Reading a nanobody interface on a Nudix hydrolase, one swap at a time

The target is a Nudix hydrolase from Rhodobacterales, a member of a family of enzymes that typically cleave nucleoside diphosphates linked to other groups; the sequence shown may be a single domain of it. The binder is a nanobody of 124 residues. Both chains are numbered sequentially from their first residue, so the numbers do not follow an antibody scheme.

Target sequence: MAALCHRGQGDAKEYLLVTSRDTGRWIIPKGWPIRGLSSNETALQEAWEEAGVTKGRASERPIGMYTYQKRRDTGLCIPVETLVYSVSVAEVADEFPEVEERTRKWVNAADAAEMVQEPELKAILRDQ
Starting nanobody: QVQLVESGGGLVQAGGSLRLSCAASRRSSSIRAMAWFRQAPGKEREFVAKIELSDGSTTYGDSVKGRFTISRDKGKNTVYLQMDSLKPEDTAVYYCAAAPIVWEGVREAFYTYWGQGTQVTVSS

Structure prediction before any mutation:
């Protein structure tokens, strides 16, 4: 599950990107299902762990999905589908679980679309 | 990392009162809510009460509503559970829990940090 975190309105609307831990490329917060949490609750939890979001509202339904290639231990690449939830952010913290491992940045939708790599994620951001 | 320490448990007669407290470590920058859960022998852990630390709003489990009161020290990450009109069925281990996220709901999966628990025994 992934969280497309946003704040502000109109021309001031911004989206929260973080760097991946493996390559340092720009992504949105994402992770595997968490036991006891629904998919949108998982997206909010990952936004806390990776980006410091302490208060927000995740959409009840996904707003889209994107696929990336994950290299397996066998050397094969497997497509991984990631559901995207919209998260309106009310509050962030400066201290959070992954603050020492990731950089976070608020950017407008056009810049966010240029900074991420996945074509379907670019399309989601361009529809914003 | 957050450490939670409960105190105030003990033995009390039915109809009596107890006050539990839970102190979070002085590293408190990421706590947004604190709660009490309880677990009776052979039963699953159940929600008792929650307080949001930003605005003081509270939520209670149906079985304790009107008898228990959760409160906080302003400016500190310390919460209290005042338990009045205690019944034998209130006998349980009471756990303090804390969440770094403002959640809508009371499920135990929302809470990241947990205390060791304190025993409350209500004799008939």
């Amino acid at each position: 599950m992934a969280a497309l975190c946003h704040r502000g309105q109109g021309d001031a609307k911004e989206y929260l990107l973080v760097t991946s831990r493996d390559t340092g490329r720009w992504i949105i917060p994402k992770g595997w299902p968490i036991r006891g949490l629904s998919s949108n609750e998982t997206a909010l939890q990952e936004a806390w762990e990776e980006a410091g979001v302490t208060k927000g509202r995740a959409s009840e339904r996904p707003i889209g999905m994107y696929t990336y290639q994950k290299r397996r231990d066998t050397g094969l690449c497997i497509p991984v589908e990631t559901l995207v939830y919209s998260v309106s952010v009310a509050e962030v913290a400066d201290e959070f679980p992954e603050v020492e491992e990731r950089t976070r940045k608020w950017v407008n939708a056009a810049d966010a679309a240029e900074m991420v790599q996945e074509p379907e994620l670019k399309a989601i951001l361009r529809d914003q | 990392q957050v450490q939670l320490v409960e105190s105030g448990g003990g033995l009390v007669q039915a109809g009596g009162s107890l006050r539990l407290s839970c102190a979070a470590s002085r590293r408190s920058s990421s706590i947004r809510a604190m709660a009490w859960f309880r677990q009776a022998p052979g039963k699953e852990r159940e929600f008792v009460a929650k307080i949001e630390l930003s605005d003081g709003s509270t939520t209670y489990g149906d079985s304790v509503k009107g008898r228990f009161t959760i409160s906080r020290d302003k400016g500190k990450n310390t919460v209290y559970l005042q338990m009045d009109s205690l019944k034998p069925e209130d006998t349980a281990v009471y756990y303090c829990a804390a969440a770094p996220i403002v959640w809508e709901g009371v499920r135990e999966a929302f809470y990241t940090y947990w205390g060791q628990g304190t025993q409350v025994t209500v004799s008939s």

The starting design sits on a target helix carrying E41, L44, Q45 and W48, and on neighbouring strands and loops. Most of its contacts come from CDR3. There, binder I101 lies against target L44, Q45 and W48, while W103 covers E41 and L44. V102 makes a backbone-to-backbone hydrogen bond with T54 and rests on K55. Charges pair up around this core: binder E104 with target R57, and binder R107 with target E41. The side chain of R107 also hydrogen-bonds to the backbone of G36. P100 touches W48, A109 touches G36, and F110 touches L37 and E41. From CDR1, S30 meets W48, and R32 contacts T54 and forms a salt bridge with E91.

The structures and the outcomes here are all computed: each effect is read from how a structure prediction model scores the interface, and no experiment has confirmed any of them. Each trial is compared with the baseline, meaning the best design so far.

Take the starting design as the baseline and make two swaps together, S29->R in CDR1 and E104->D in CDR3. What happens to the ranking? The pair ranks lower, so the baseline stays. S29 has no steady contact beforehand, and R29 gains a salt bridge with target E95. At the other end, D104 no longer holds the salt bridge that E104 makes with R57. One new charge pair is gained and an established one lost; since aspartate has the same charge but a shorter side chain, its reach may be part of the story. The pair alone cannot settle which swap matters.

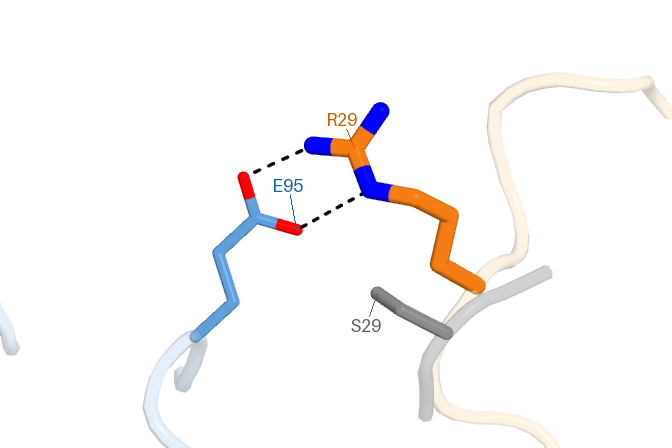
S29->R, with the old side chain in gray, the new one in orange and target residue E95 in blue. Only one of the repeated predictions is pictured each time, with dashes for its possible hydrogen bonds; some don't hold up in repeat predictions, and the text doesn't count them.

Now try V102->T and R107->H, both in CDR3, on the same baseline. Does the interface tolerate them? Together they are predicted to be strongly harmful, and the baseline is unchanged. V102 had its backbone hydrogen bond with T54 and its contact with K55; R107 had its salt bridge with E41 and its hydrogen bond to the backbone of G36. The model offers no reliable placement for the variant, so its new contacts cannot be read. One plausible contribution is that histidine, mostly neutral at ordinary pH, is a weaker partner for the negative E41 than arginine.

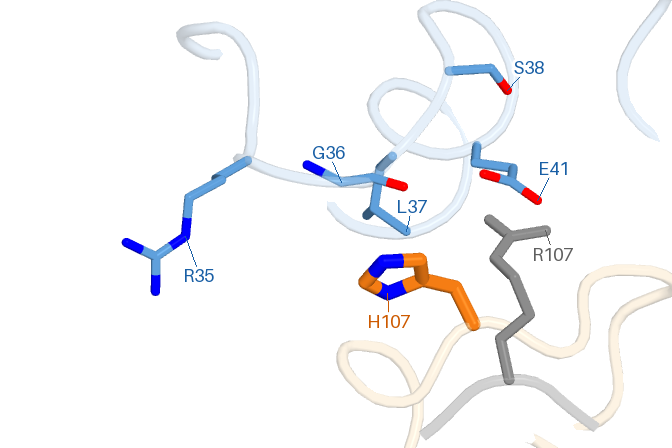
R107->H, drawn with target residues R35, G36, L37, S38 and E41.

Three CDR3 swaps come next: P100->H, R107->K and F110->H. How does the trio compare with the starting design? Predicted affinity increases, and all three swaps are carried forward as the new baseline. H100 still rests on W48, as P100 did. K107 keeps the salt bridge with E41 but gives up the hydrogen bond to the G36 backbone. H110 loses F110's contact with L37, yet adds a hydrogen bond to E41 while remaining against it. Elsewhere, binder E52 in CDR2 forms a salt bridge with target K55. A polar ring probably suits the acidic E41 better than a purely greasy one, but the three swaps arrived together and none can claim the gain.

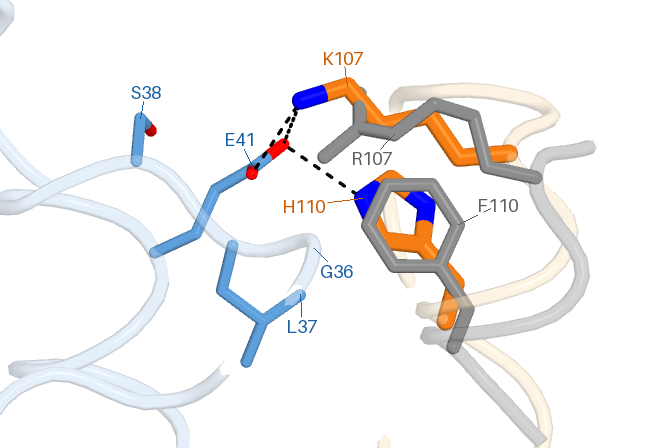
R107->K and F110->H, drawn with target residues G36, L37, S38 and E41.

With that trio in place, consider S29->L and S30->H in CDR1 plus I101->F in CDR3. Do larger side chains at these three positions help? Binding is predicted to weaken greatly, and the baseline holds. L29 finds target F96, but H30 has only a slight contact with E95 and loses the light touch S30 had on W48. F101 still reaches L44, but it leaves Q45 and W48 and lies instead against V53, T54, K55 and G56. The likely reading is that the bulkier phenylalanine ring does not fit the place isoleucine fills beside W48, although the CDR1 swaps may share the blame.

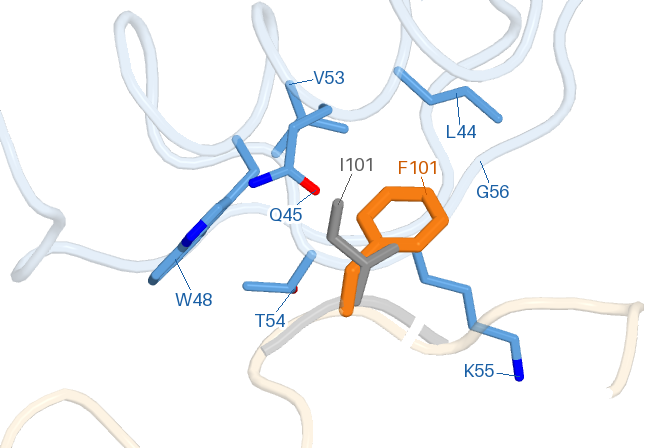
I101->F, drawn with target residues L44, Q45, W48, V53, T54, K55 and G56.

What if R32->K in CDR1 is paired with V102->M in CDR3? The pair ranks lower than the baseline and is dropped. At the swapped positions, little seems to change: K32 still contacts T54, as R32 does in this baseline, and M102 keeps both the backbone hydrogen bond with T54 and the contact with K55. The visible difference is elsewhere, where binder E52 loses its salt bridge with target K55. That lost charge pair may contribute, but the contacts do not show which swap is responsible.

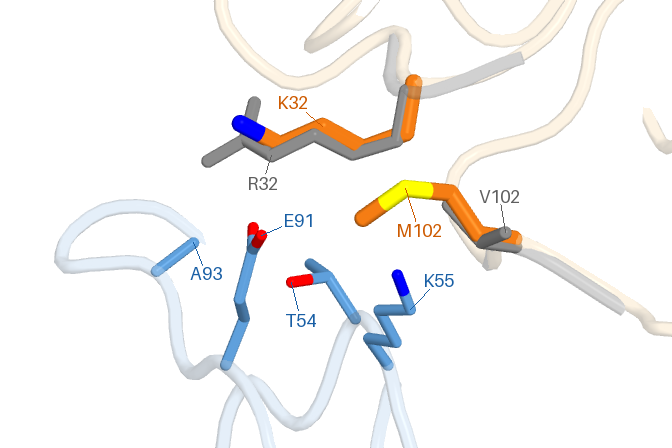
V102->M and R32->K, drawn with target residues T54, K55, E91 and A93.

Next, I101->L, E104->T and K107->N are made together in CDR3. Can the loop absorb all three? Predicted affinity decreases sharply, so the baseline remains. Before the swaps, I101 covers L44, Q45 and W48, E104 pairs with R57, and K107 pairs with E41. Afterwards the model has no trustworthy pose to inspect. Two charged side chains have become neutral opposite charged target residues, which is a reasonable suspect; leucine's part cannot be separated.

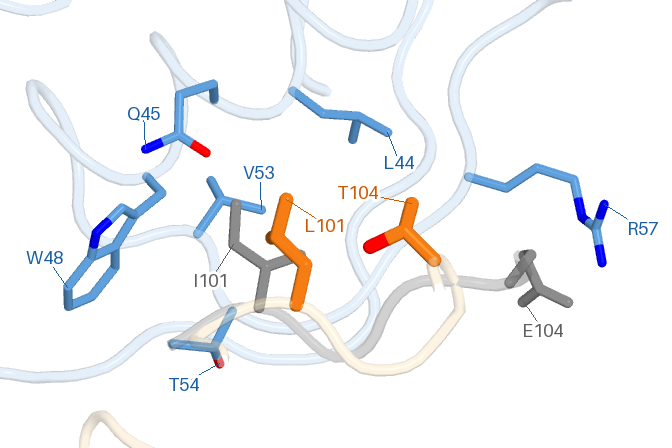
I101->L and E104->T, drawn with target residues L44, Q45, W48, V53, T54 and R57.

Suppose E104->D is now made alone on the baseline. Does the shorter acid matter? The swap is predicted to be harmless, ranking about level with the baseline, which is kept. D104 holds the same salt bridge with R57 that E104 does. The negative charge seems to be what counts here, and either acid can supply it. This also cautions against blaming aspartate alone for the earlier result with S29->R.

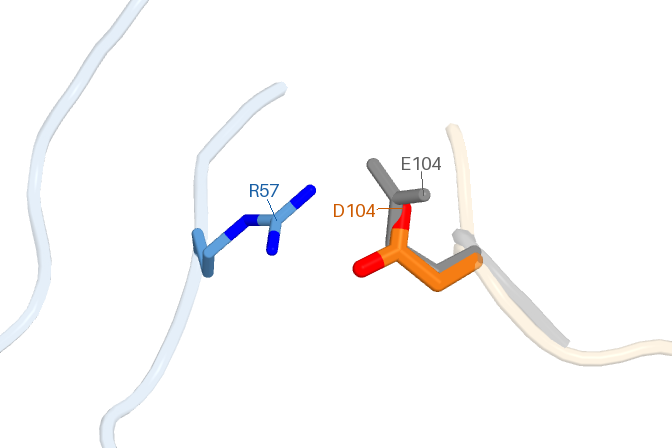
E104->D, drawn with target residue R57.

Consider V102->Y and A109->L, two CDR3 swaps that both add bulk. Is there room for them? Together they are predicted to be severely harmful, and the baseline stands. V102 had been bonded through its backbone to T54 and resting on K55, while A109 lay against G36. No dependable pose emerges for the variant, so the fate of those contacts is unknown. Crowding is a fair inference, since both side chains grow considerably, but the pair does not say which one is at fault.

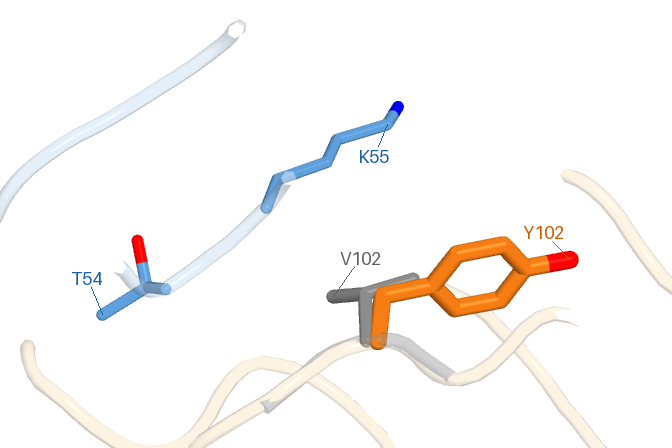
V102->Y, drawn with target residues T54 and K55.

Three neighbours in CDR3 change at once: I101->W, V102->D and W103->L. How does this rearranged stretch fare? It ranks far lower, leaving the baseline as it was. The baseline has I101 on L44, Q45 and W48, V102 at T54 and K55, and W103 on E41, L44 and Q45. The variant's pose is too uncertain to show what replaces them. Sizes shift at two adjacent hydrophobic positions while a charge enters between them, so a disturbed core is likely, without singling out any swap.

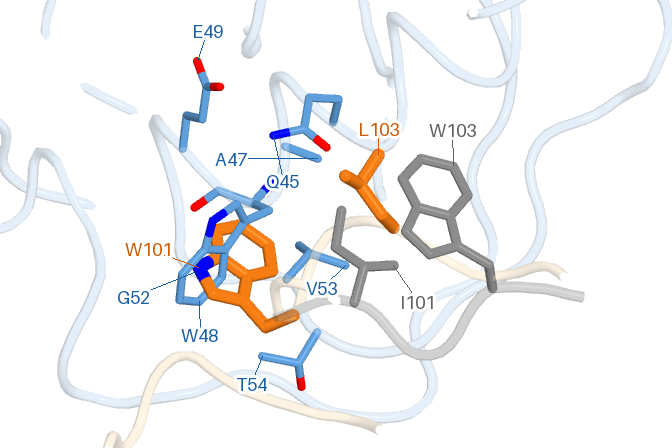
I101->W and W103->L, with the variant laid onto the earlier design's pose and target residues Q45, A47, W48, E49, G52, V53 and T54 drawn.

Now isolate position 101 with I101->V, which stays hydrophobic but is slightly smaller. Is that close enough? It is predicted to weaken binding, and isoleucine is retained. V101 still rests on L44 and W48 but no longer reaches Q45. The small loss of greasy surface is the likely reason, and because this swap stands alone, the drop belongs to it.

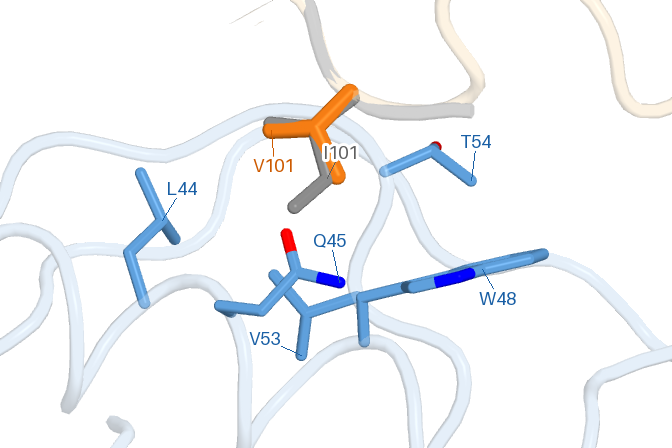
I101->V, drawn with target residues L44, Q45, W48, V53 and T54.

What of S29->H in CDR1 together with I101->T in CDR3? Predicted affinity falls steeply, and neither swap is kept. S29 had only a faint contact with E95, whereas I101 had its three partners L44, Q45 and W48. The variant has no pose firm enough to read. Threonine is about valine's size but carries a polar hydroxyl, which probably suits the surface of L44 and W48 poorly; histidine's share remains open.

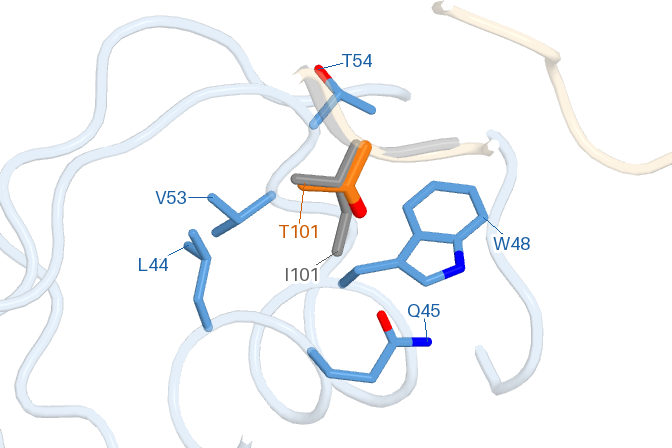
I101->T, drawn with target residues L44, Q45, W48, V53 and T54.

Turn to CDR2 with S54->R and S57->I. What does the pair do? It is predicted to strengthen binding, and both swaps join the baseline. S54 only grazed target E91, while R54 forms a salt bridge with it. I57 gains no more than a slight contact with K55. There is a cost as well, because binder D55 now lies near E91, and like charges repel. The new opposite-charge pair is the likeliest source of the gain, though I57 was not tested separately.

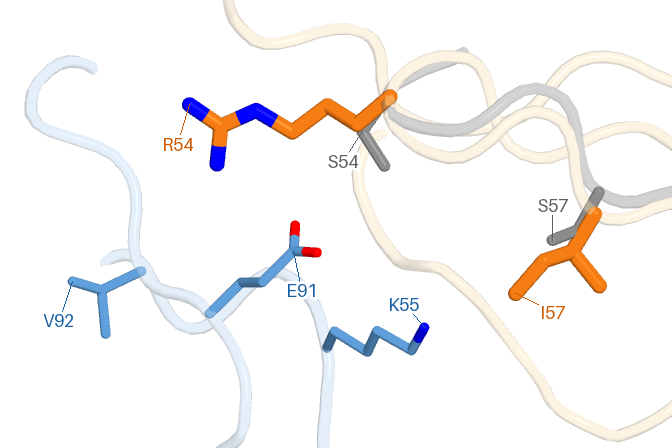
S54->R and S57->I, drawn with target residues K55, E91 and V92.

On this updated baseline, try E52->L in CDR2 with H100->F in CDR3. Do greasier side chains serve these positions? The pair ranks lower and is set aside. L52 has no steady contact, so the salt bridge from E52 to K55 disappears. F100 still lies on W48, just as H100 does. Elsewhere, the strained approach of D55 to E91 is relieved, but H110 loses its contact with E41. Losing the charge opposite K55 is a sensible explanation, though the two swaps remain tied together.

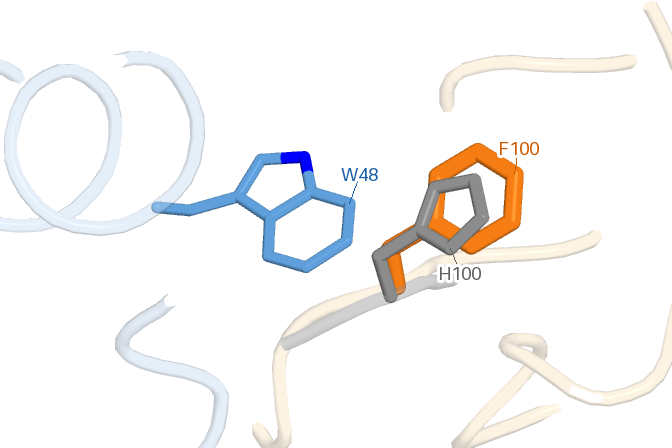
H100->F, drawn with target residue W48.

A single CDR1 swap follows, A33->E. Can it matter at a position with no steady target contact? Yes: it ranks higher than the baseline and is carried forward. E33 does not touch the target either. The recorded gain is in CDR3, where the side chain of K107 now hydrogen-bonds to the backbone of G36. Any benefit must therefore be indirect, and the contacts do not show how the swap brings it about.

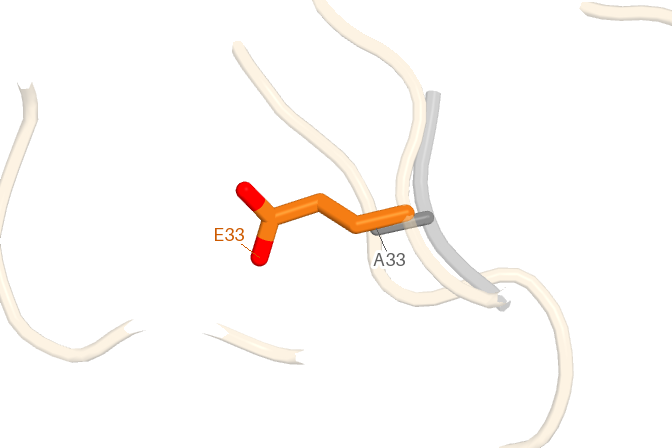
A33->E, with no target residue close enough to be drawn.

Next, K107->S is made alone. What does the CDR3 loop lose or gain without the lysine? The swap is predicted to be harmful, and K107 stays. Lysine has a salt bridge and close contact with E41, plus the hydrogen bond to the G36 backbone. S107 has only a marginal contact with G36. D55 also moves out of its uneasy closeness to E91, but that relief does not rescue the ranking. A short neutral side chain cannot replace the positive charge facing E41, which probably explains the drop.

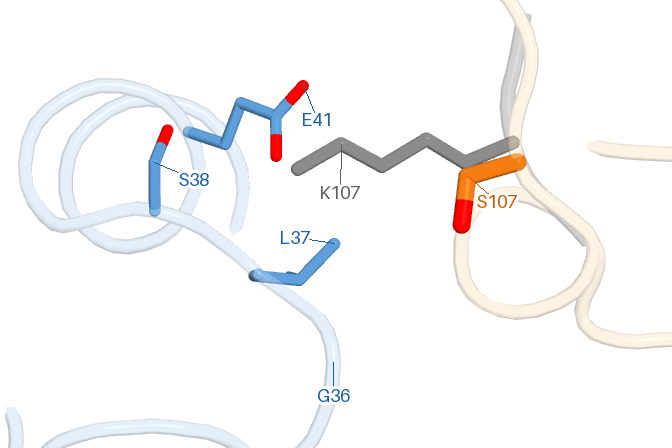
K107->S, drawn with target residues G36, L37, S38 and E41.

Finally, combine S30->D in CDR1 with H100->Y and I101->S in CDR3. Where does this leave the design? Binding is predicted to be much weaker, and the baseline survives. D30 loses S30's contact with W48, while Y100 keeps the one H100 had. S101 gives up L44, Q45 and W48 and lies against T54 instead. K107 also loses its hydrogen bond to the G36 backbone. Replacing isoleucine with a small polar residue likely strips away much of the hydrophobic contact, although D30 may add to the damage.

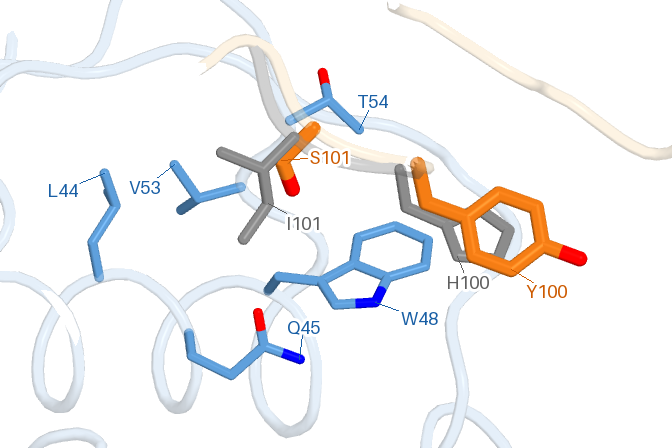
I101->S and H100->Y, drawn with target residues L44, Q45, W48, V53 and T54.

The best design overall is therefore the starting nanobody with P100->H, R107->K, F110->H, S54->R, S57->I and A33->E. It ranks far higher than the start, and the model is confident in its predicted interface.

Final nanobody: QVQLVESGGGLVQAGGSLRLSCAASRRSSSIREMAWFRQAPGKEREFVAKIELRDGITTYGDSVKGRFTISRDKGKNTVYLQMDSLKPEDTAVYYCAAAHIVWEGVKEAHYTYWGQGTQVTVSS

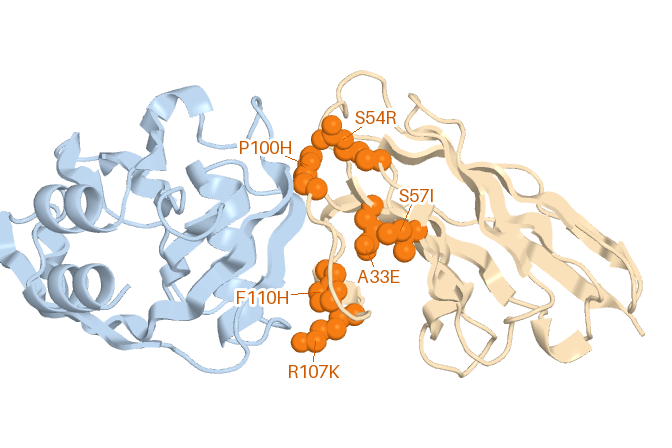
The whole final complex, with the target in pale blue, the binder in pale orange and the side chains that differ from the start as orange spheres.

What, then, does this target want from a binder? The predictions favor a hydrophobic centre ringed by matched charges. At 101, isoleucine suits L44, Q45 and W48 best among the residues tried. Valine alone is worse, and F, L, W, T and S all appear in variants that fall far behind, though always with other swaps. Keeping V102 and W103 is also favored: every variant that changes either one ranks lower, but none tests it alone.

Around that centre, position 107 needs a positive side chain for E41, and the lone serine swap makes the clearest case. Position 104 needs a negative one for R57, where glutamate and aspartate score about equally. In CDR2, E52 facing K55 and R54 facing E91 follow the same logic, with less certainty because their swaps came in pairs. Histidine at 110 can hydrogen-bond to E41, and histidine at 100 sits well on W48, but both arrived in a group. A33->E helps on its own for reasons the contacts leave unexplained.

The things to avoid are polar or resized side chains at 101, neutral ones at 107, and, more tentatively, added bulk at 102 and 109. The serines at 29 and 30 are best left alone for now, since every variant that changes them ranks lower, always alongside another swap.